# Nanobody mutations against a bacterial plasmid stabilization protein

The starting design is a nanobody (VHH) that sits against a bacterial plasmid stabilization system protein, using CDR2 on a helical surface and CDR3 between that surface and the N-terminal loop.

Target: MPAVVRPTSAACADLLAAHDWYEHQSPGLGKDFVRMADAAFAGITRQPLLFPPVHRGLRRVLLRRFPYAVYYRVDDDAIRVIAVLHTAMDLGRLGER

Starting design: QVQLVESGGGSVQAGGSLRLSCAASGTISDIYAMGWFRQAPGKEREGVAALRPLSGTTYYADSVKGRFTVSLDNAKNTVYLQMNSLKPEDTALYYCAADLGYSLNPLPPSVYDYWGQGTQVTVSA

Predicted complex (target, then binder):
Amino acid sequence: MPAVVRPTSAACADLLAAHDWYEHQSPGLGKDFVRMADAAFAGITRQPLLFPPVHRGLRRVLLRRFPYAVYYRVDDDAIRVIAVLHTAMDLGRLGER
Amino acid sequence: QVQLVESGGGSVQAGGSLRLSCAASGTISDIYAMGWFRQAPGKEREGVAALRPLSGTTYYADSVKGRFTVSLDNAKNTVYLQMNSLKPEDTALYYCAADLGYSLNPLPPSVYDYWGQGTQVTVSA
């Protein structure tokens, strides 16, 4: 099994911000968003190299039901989730991370 | 800083029930998982049950599925472990823990940042 790693503090902040935004739109929607993120993390953990890099070694997986993607790297057989962002987001922002 | 205080441990006959409580205080808005762990004499600490506050998702070790239920009272910032159909093998020091990093699997003890002091559960044959 690949090494289990924690998302960066920025990625955790992304998750919380999206959760709070969706929960404000409709009660329970933030909870659904986090469940879709959990499913994406499980998929990444099982097959970290399944999706090819999209930019400079960075990999991406889309969430079900929500226009969000999980961005991660696989370094030295470890998985680093660095962002959970809206798919319309400029990839340049990821370079700041 | 997060502080965790367990309570509800004690002695019970096999087949009995106990409910453990873990009150969380401090910067609790950043808690992405709360877990229950146990350590029997001569054994390693093992995950028993965990819950994600944001999604309500629960996780259980196979040895306790169907017998133990983890739940959260958000108003009291308190997580509970309802333990039914207790067996002598459940005898252990039980710990509550909090994960601030949204670890991909919340059952391994190694992913938890803050720990309570533990509460003893003893199940007599």
């Amino acid at each position: 099994m690949p090494a289990v790693v924690r998302p960066t503090s920025a990625a955790c902040a992304d998750l919380l911000a999206a959760h709070d935004w969706y929960e404000h739109q409709s009660p329970g929607l933030g909870k659904d968003f986090v469940r879709m993120a959990d499913a994406a993390f499980a998929g990444i953990t099982r097959q970290p190299l399944l999706f090819p890099p999209v930019h400079r070694g960075l990999r991406r997986v889309l969430l079900r039901r929500f226009p969000y993607a999980v961005y991660y790297r696989v370094d030295d057989d470890a998985i680093r989730v660095i962002a959970v962002l809206h798919t319309a987001m400029d990839l340049g922002r990821l370079g700041e991370r | 800083q997060v502080q965790l205080v367990e309570s509800g441990g004690g002695s019970v006959q096999a087949g009995g029930s106990l409910r453990l409580s873990c009150a969380a205080s401090g910067t609790i808005s950043d808690i992405y998982a709360m877990g229950w762990f146990r350590q029997a004499p001569g054994k390693e600490r093992e995950g028993v049950a965990a819950l994600r506050p944001l999604s309500g998702t629960t996780y259980y070790a196979d040895s306790v599925k169907g017998r133990f239920t983890v739940s959260l009272d958000n108003a009291k910032n308190t997580v509970y472990l309802q333990m039914n159909s207790l067996k002598p093998e459940d005898t252990a020091l039980y710990y509550c823990a909090a994960d601030l990093g949204y670890s991909l699997n919340p059952l391994p003890p190694s992913v938890y940042d803050y720990w309570g002091q533990g509460t003893q559960v003893t199940v007599s044959a």

In CDR2, R52 forms a salt bridge with target D38, L54 rests on target L16 and H19, and S55 meets target V34 and R35. In CDR3, Y102 and L104 cover target F41, while D99 and D113 pair with target R6.

All structures and outcomes here are computed predictions, with no experiment to confirm them. Numbering is sequential along each chain, rather than by an antibody scheme. Mutations are always in the nanobody, and each is made on the baseline, the best design so far.

## CDR2 and the CDR3 contact with target R6

The first trial, Y59L, comes out behind in the prediction. Y59 only grazes target D38, yet with leucine there the nanobody cannot be placed reliably. So light a contact does not explain the result.

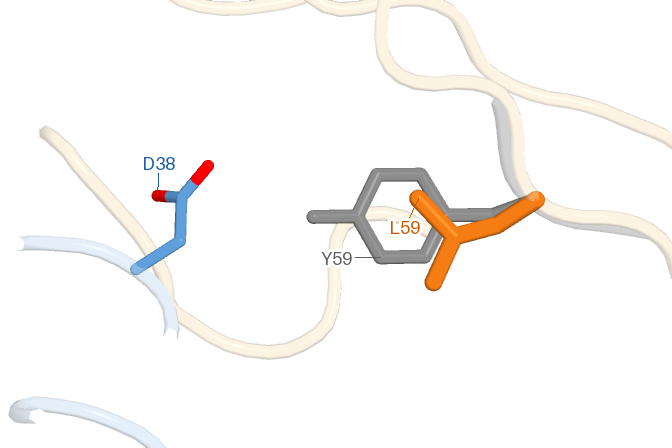
Y59L overlaid on the earlier pose near target D38, with the old side chain gray, the new one orange and target residues blue. Throughout, dashed lines are the polar contacts of just the one model drawn; the text goes by what most predictions agree on, which may be fewer bonds.

L54I gives a predicted loss. Leucine lies against target L16 and H19, and the variant has no dependable pose. Isoleucine is similarly sized and hydrophobic but branches closer to the backbone, so shape probably matters here.

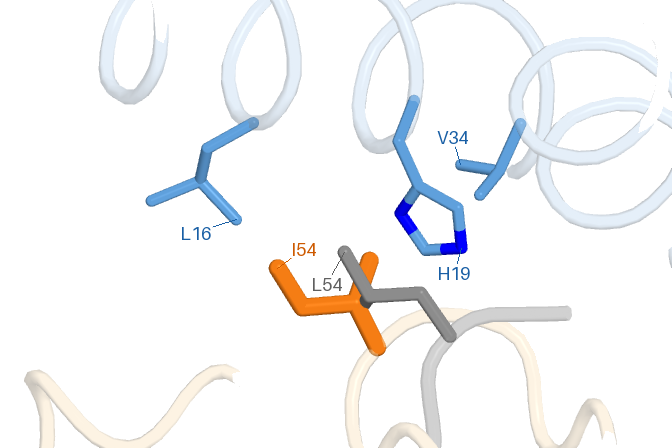
L54I with target L16, H19 and V34.

In CDR3, V111E falls behind the baseline in the prediction. V111 makes a backbone hydrogen bond to target R6, and although glutamate could in principle pair with that arginine, no convincing complex emerges. A nearby opposite charge does not guarantee a salt bridge.

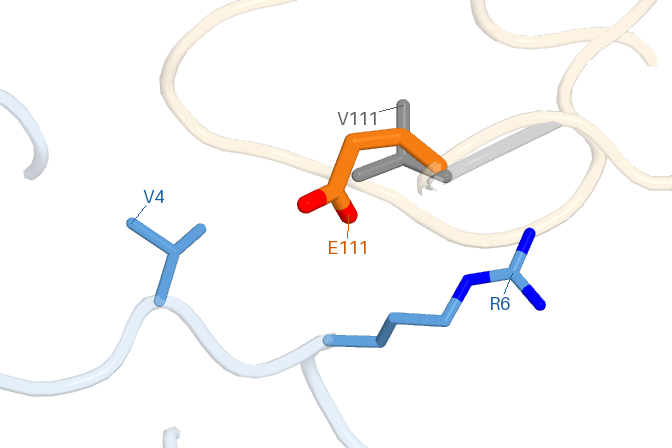
V111E overlaid on the earlier pose, with target V4 and R6.

Back in CDR2, R52I is a predicted loss. Arginine both packs against target D38 and forms a salt bridge with it. Isoleucine cannot complement that carboxylate, and the variant's placement is uncertain.

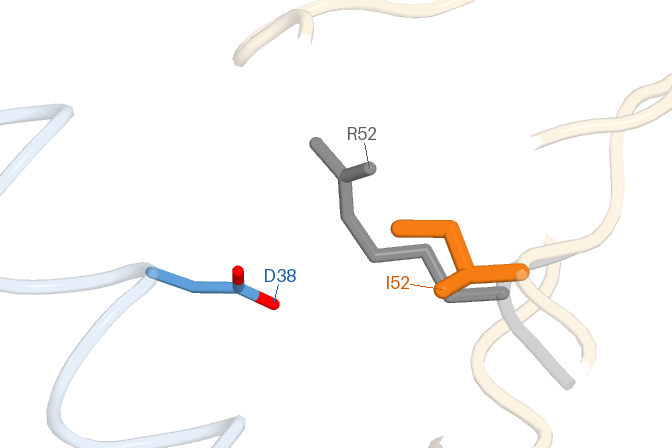
R52I beside target D38.

R52G also comes out behind in the prediction. Glycine removes the side chain that reached target D38, and the pose is again unresolved. Both replacements give up arginine's charge and length, which suggests that the salt bridge helps anchor CDR2.

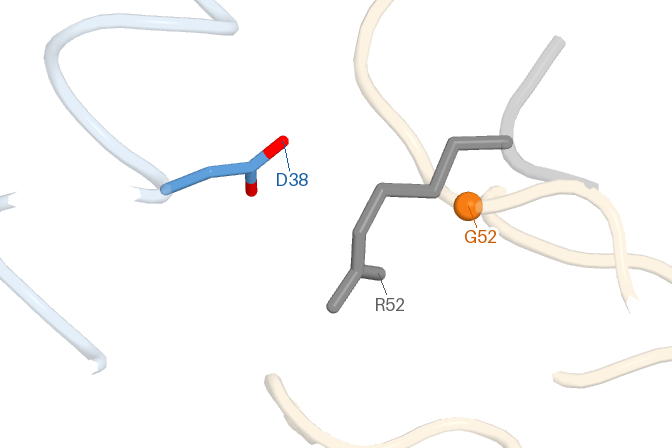
R52G overlaid on the earlier pose beside target D38.

G56E comes out ahead in the prediction and becomes the baseline. Glycine hardly reaches target K31, whereas glutamate packs against it. An acid plausibly suits this positively charged stretch of helix, which also carries R35, though no salt bridge is modelled.

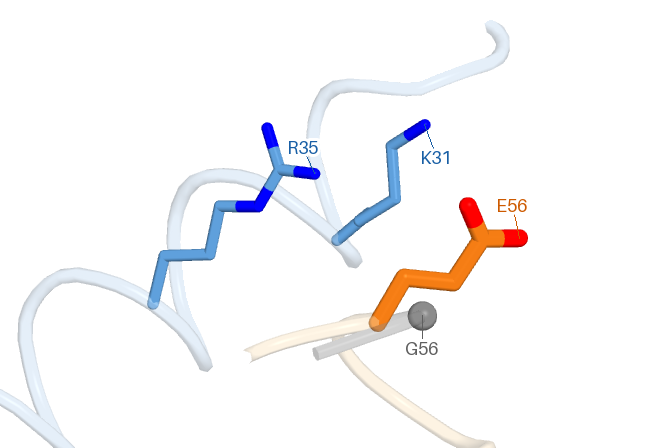
G56E with target K31 and R35.

With L54W, the prediction shows a large loss. In this baseline the leucine contacts target H19 and V34, while tryptophan leaves the arrangement in doubt. Its rigid double ring may be too bulky for a site that accommodates leucine.

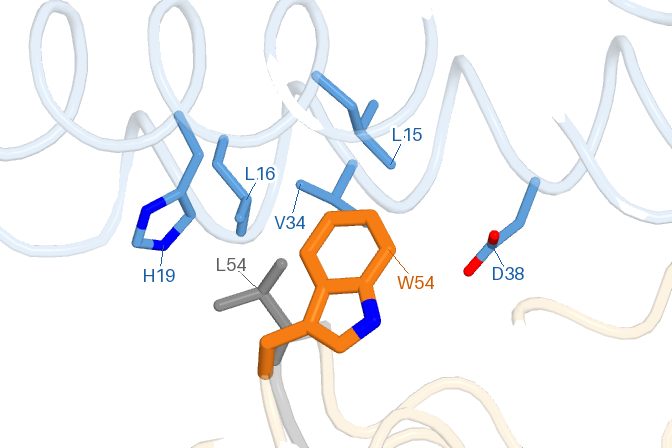
L54W overlaid on the earlier pose, with target L15, L16, H19, V34 and D38.

## CDR3 at the helix and the neighboring loops

L104E produces a large predicted gain and is carried forward. Leucine packed against target P7 and F41 and shared a backbone hydrogen bond with target V5. Glutamate instead lies against target A42 and forms a salt bridge with target R46, and the nanobody shifts.

In the new pose, CDR1 residue D30 packs against and hydrogen bonds to target S9, and its neighbor Y32 meets target P7. Meanwhile D99 loses its salt bridge to target R6, and Y102 leaves target P7 and L15. The benefit probably reflects this whole rearrangement as well as the new charge pair.

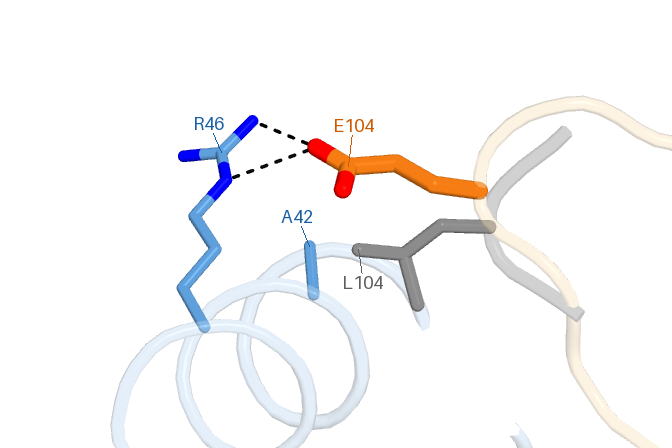
L104E with target A42 and R46, the old binder overlaid on the new pose.

T57S in CDR2 makes no appreciable difference to the prediction, so threonine stays. Both residues merely brush target R35, and the methyl group that separates them seems to contribute little.

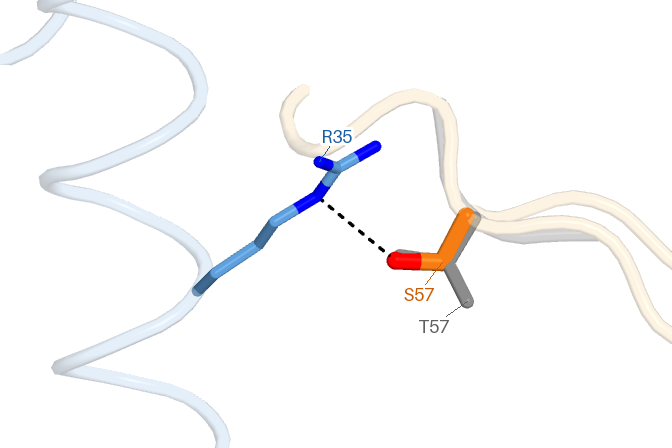
T57S near target R35.

In CDR1, S29Y comes out far behind in the prediction. Serine only skims target C12, while tyrosine reaches target L16, but the adjacent D30 loses its packing and hydrogen bond with target S9. Fitting the ring may pull this loop away from a more useful contact.

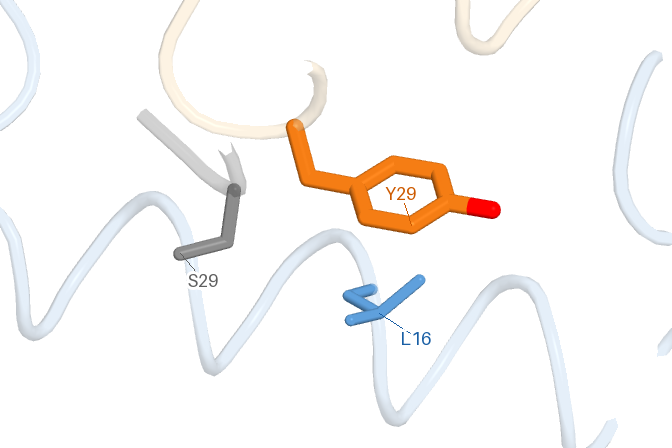
S29Y with target L16.

E104F brings a large predicted loss. The contact with target A42 and the salt bridge to target R46 give way to packing on target V4, P7 and F41, and the pose shifts. Nanobody Y102 regains target P7 and L15, and Y32 trades target P7 for C12, but D30 leaves target S9.

Both leucine and phenylalanine at 104 settle on the hydrophobic patch, and both trail glutamate. The inference is that the pose associated with the R46 salt bridge is worth more than that packing.

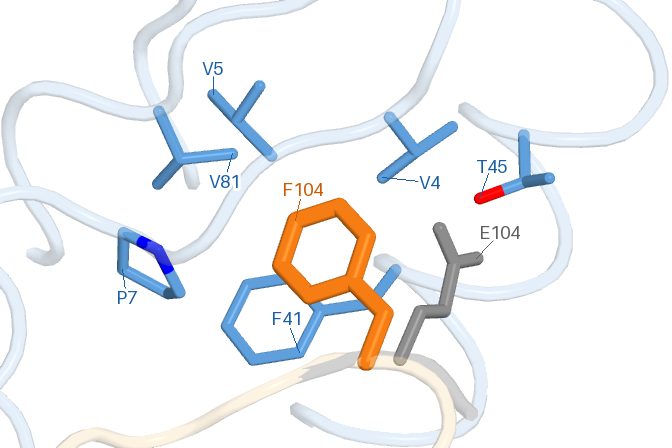
E104F with target V4, V5, P7, F41, T45 and V81, the old binder overlaid on the new pose.

Y102F comes out about level in the prediction and is not kept. Either residue packs against target V5, D38, F41 and A42 and makes a backbone-to-backbone hydrogen bond with V5. Tyrosine hydrogen bonded to target D38 in the starting design, but in the current pose its hydroxyl appears dispensable.

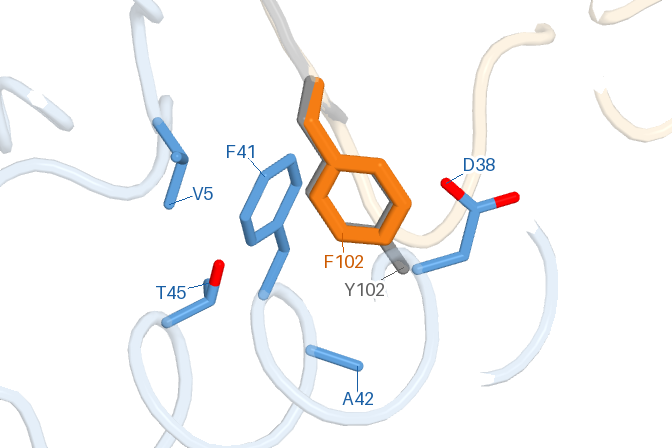
Y102F with target V5, D38, F41, A42 and T45.

## The CDR2 hydrophobic contact and CDR3 along the N-terminal loop

For L54T, the predicted loss is large. Leucine now spans target L15, L16 and V34, and the smaller, more polar threonine yields no trustworthy pose. Taken with isoleucine and tryptophan, this suggests that the site favors leucine's particular combination of size, shape and hydrophobicity.

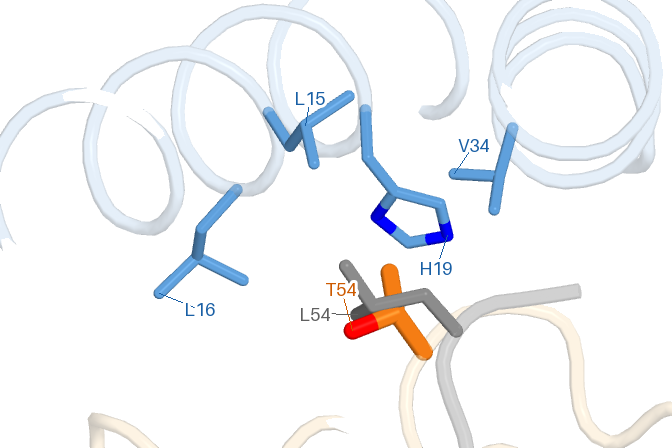
L54T with target L15, L16, H19 and V34.

L100I ends up behind in the prediction. Both side chains make only glancing contact with target R6 and P7, but nanobody D30 stops packing against target S9. Branching near the backbone might disturb the neighboring loop, although the local contacts offer no explanation.

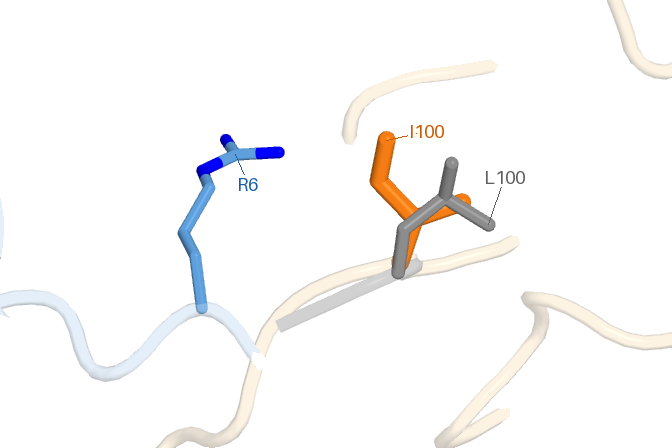
L100I near target R6.

D99L registers a predicted gain and becomes the baseline. Having lost its salt bridge in the earlier shift, the aspartate only grazes target R6, and leucine is just as loosely in touch with target V4.

The larger changes are in CDR2. S55 gains packing on target R35 and a hydrogen bond to target D38, and E56 gains a backbone hydrogen bond to R35, while L54 lets go of target L15. Removing a charge that lacks a close target partner may let the loops settle better, so the effect looks indirect.

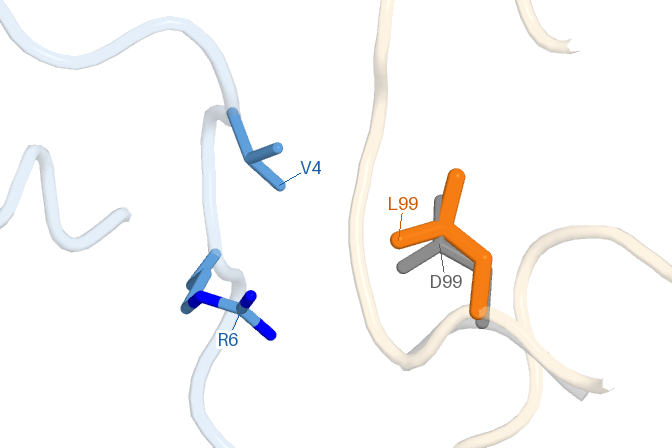
D99L with target V4 and R6.

G101F lands far behind in the prediction. Glycine lies lightly along target V4 through P7, and phenylalanine packs against V4 and R6. L54 picks up a backbone hydrogen bond to target H19, but Y32 loses target P7 and F41, and S55 loses its packing on target R35. The ring probably needs room that can only be found by disturbing these other contacts.

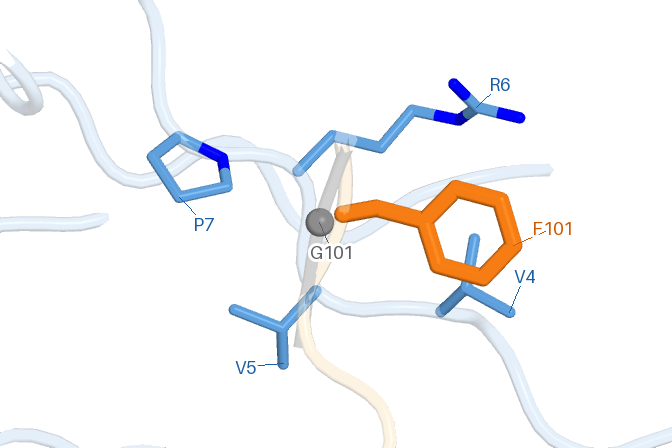
G101F with target V4, V5, R6 and P7.

Y102F, now in the D99L background, leaves the prediction essentially unchanged, and tyrosine is retained. The backbone hydrogen bond to target V5 and the packing on target D38, F41 and A42 persist. Nanobody E104 gains packing on A42, without evident benefit. Again, the hydroxyl seems to matter little.

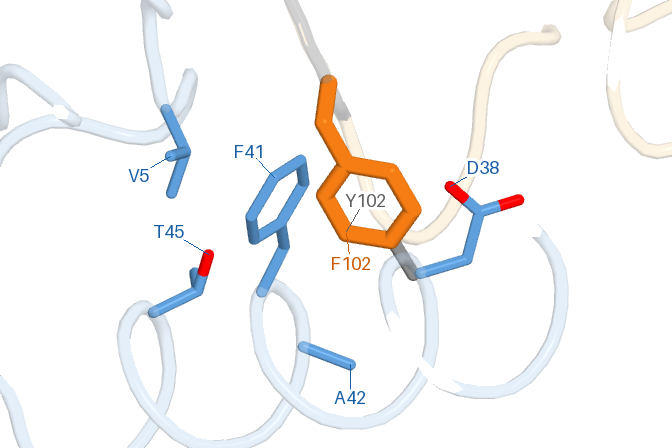
Y102F with target V5, D38, F41, A42 and T45.

## The resulting interface

The best design carries G56E, D99L and L104E. It comes out far ahead of the start in the prediction, and its interface is modelled with confidence.

Final design: QVQLVESGGGSVQAGGSLRLSCAASGTISDIYAMGWFRQAPGKEREGVAALRPLSETTYYADSVKGRFTVSLDNAKNTVYLQMNSLKPEDTALYYCAALLGYSENPLPPSVYDYWGQGTQVTVSA

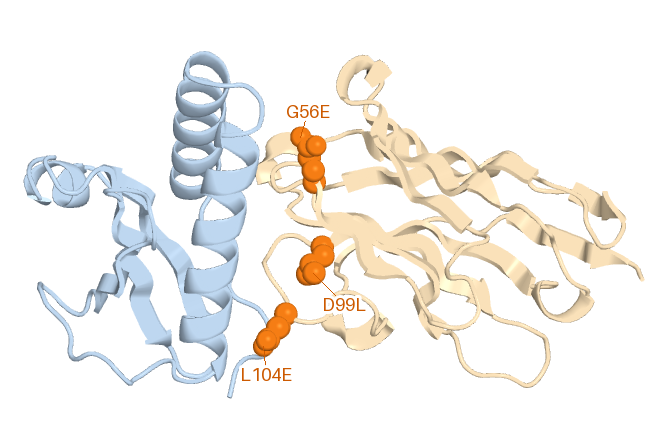
The whole final complex, with the target pale blue, the binder pale orange and side chains that differ from the start as orange spheres.

On the target's helices, the predictions favor well-placed charges around a hydrophobic center. Nanobody R52 pairs with target D38, E104 pairs with target R46, and E56 lies against target K31. Leucine at 54 fits target L16, H19 and V34, while either tyrosine or phenylalanine at 102 covers target F41 and A42. S55 and Y32 add hydrogen bonds to target D38, and D30 holds target S9, though these three were never varied.

Along the N-terminal loop, the favored design uses backbone hydrogen bonds from Y102 to target V5 and from L100 to target R6, together with the salt bridge from D113 to R6 and packing of V111 on target V4. Leucine is preferred to aspartate at 99 once the pose has shifted.

The predictions argue against bulky rings at 29, 54 and 101, residues branched near the backbone at 54 and 100, hydrophobic side chains at 104, glutamate at 111, leucine at 59, and giving up the arginine at 52. Above all, they favor side chains that let the three CDRs stay seated together, since extra packing at one position can cost contacts in another loop.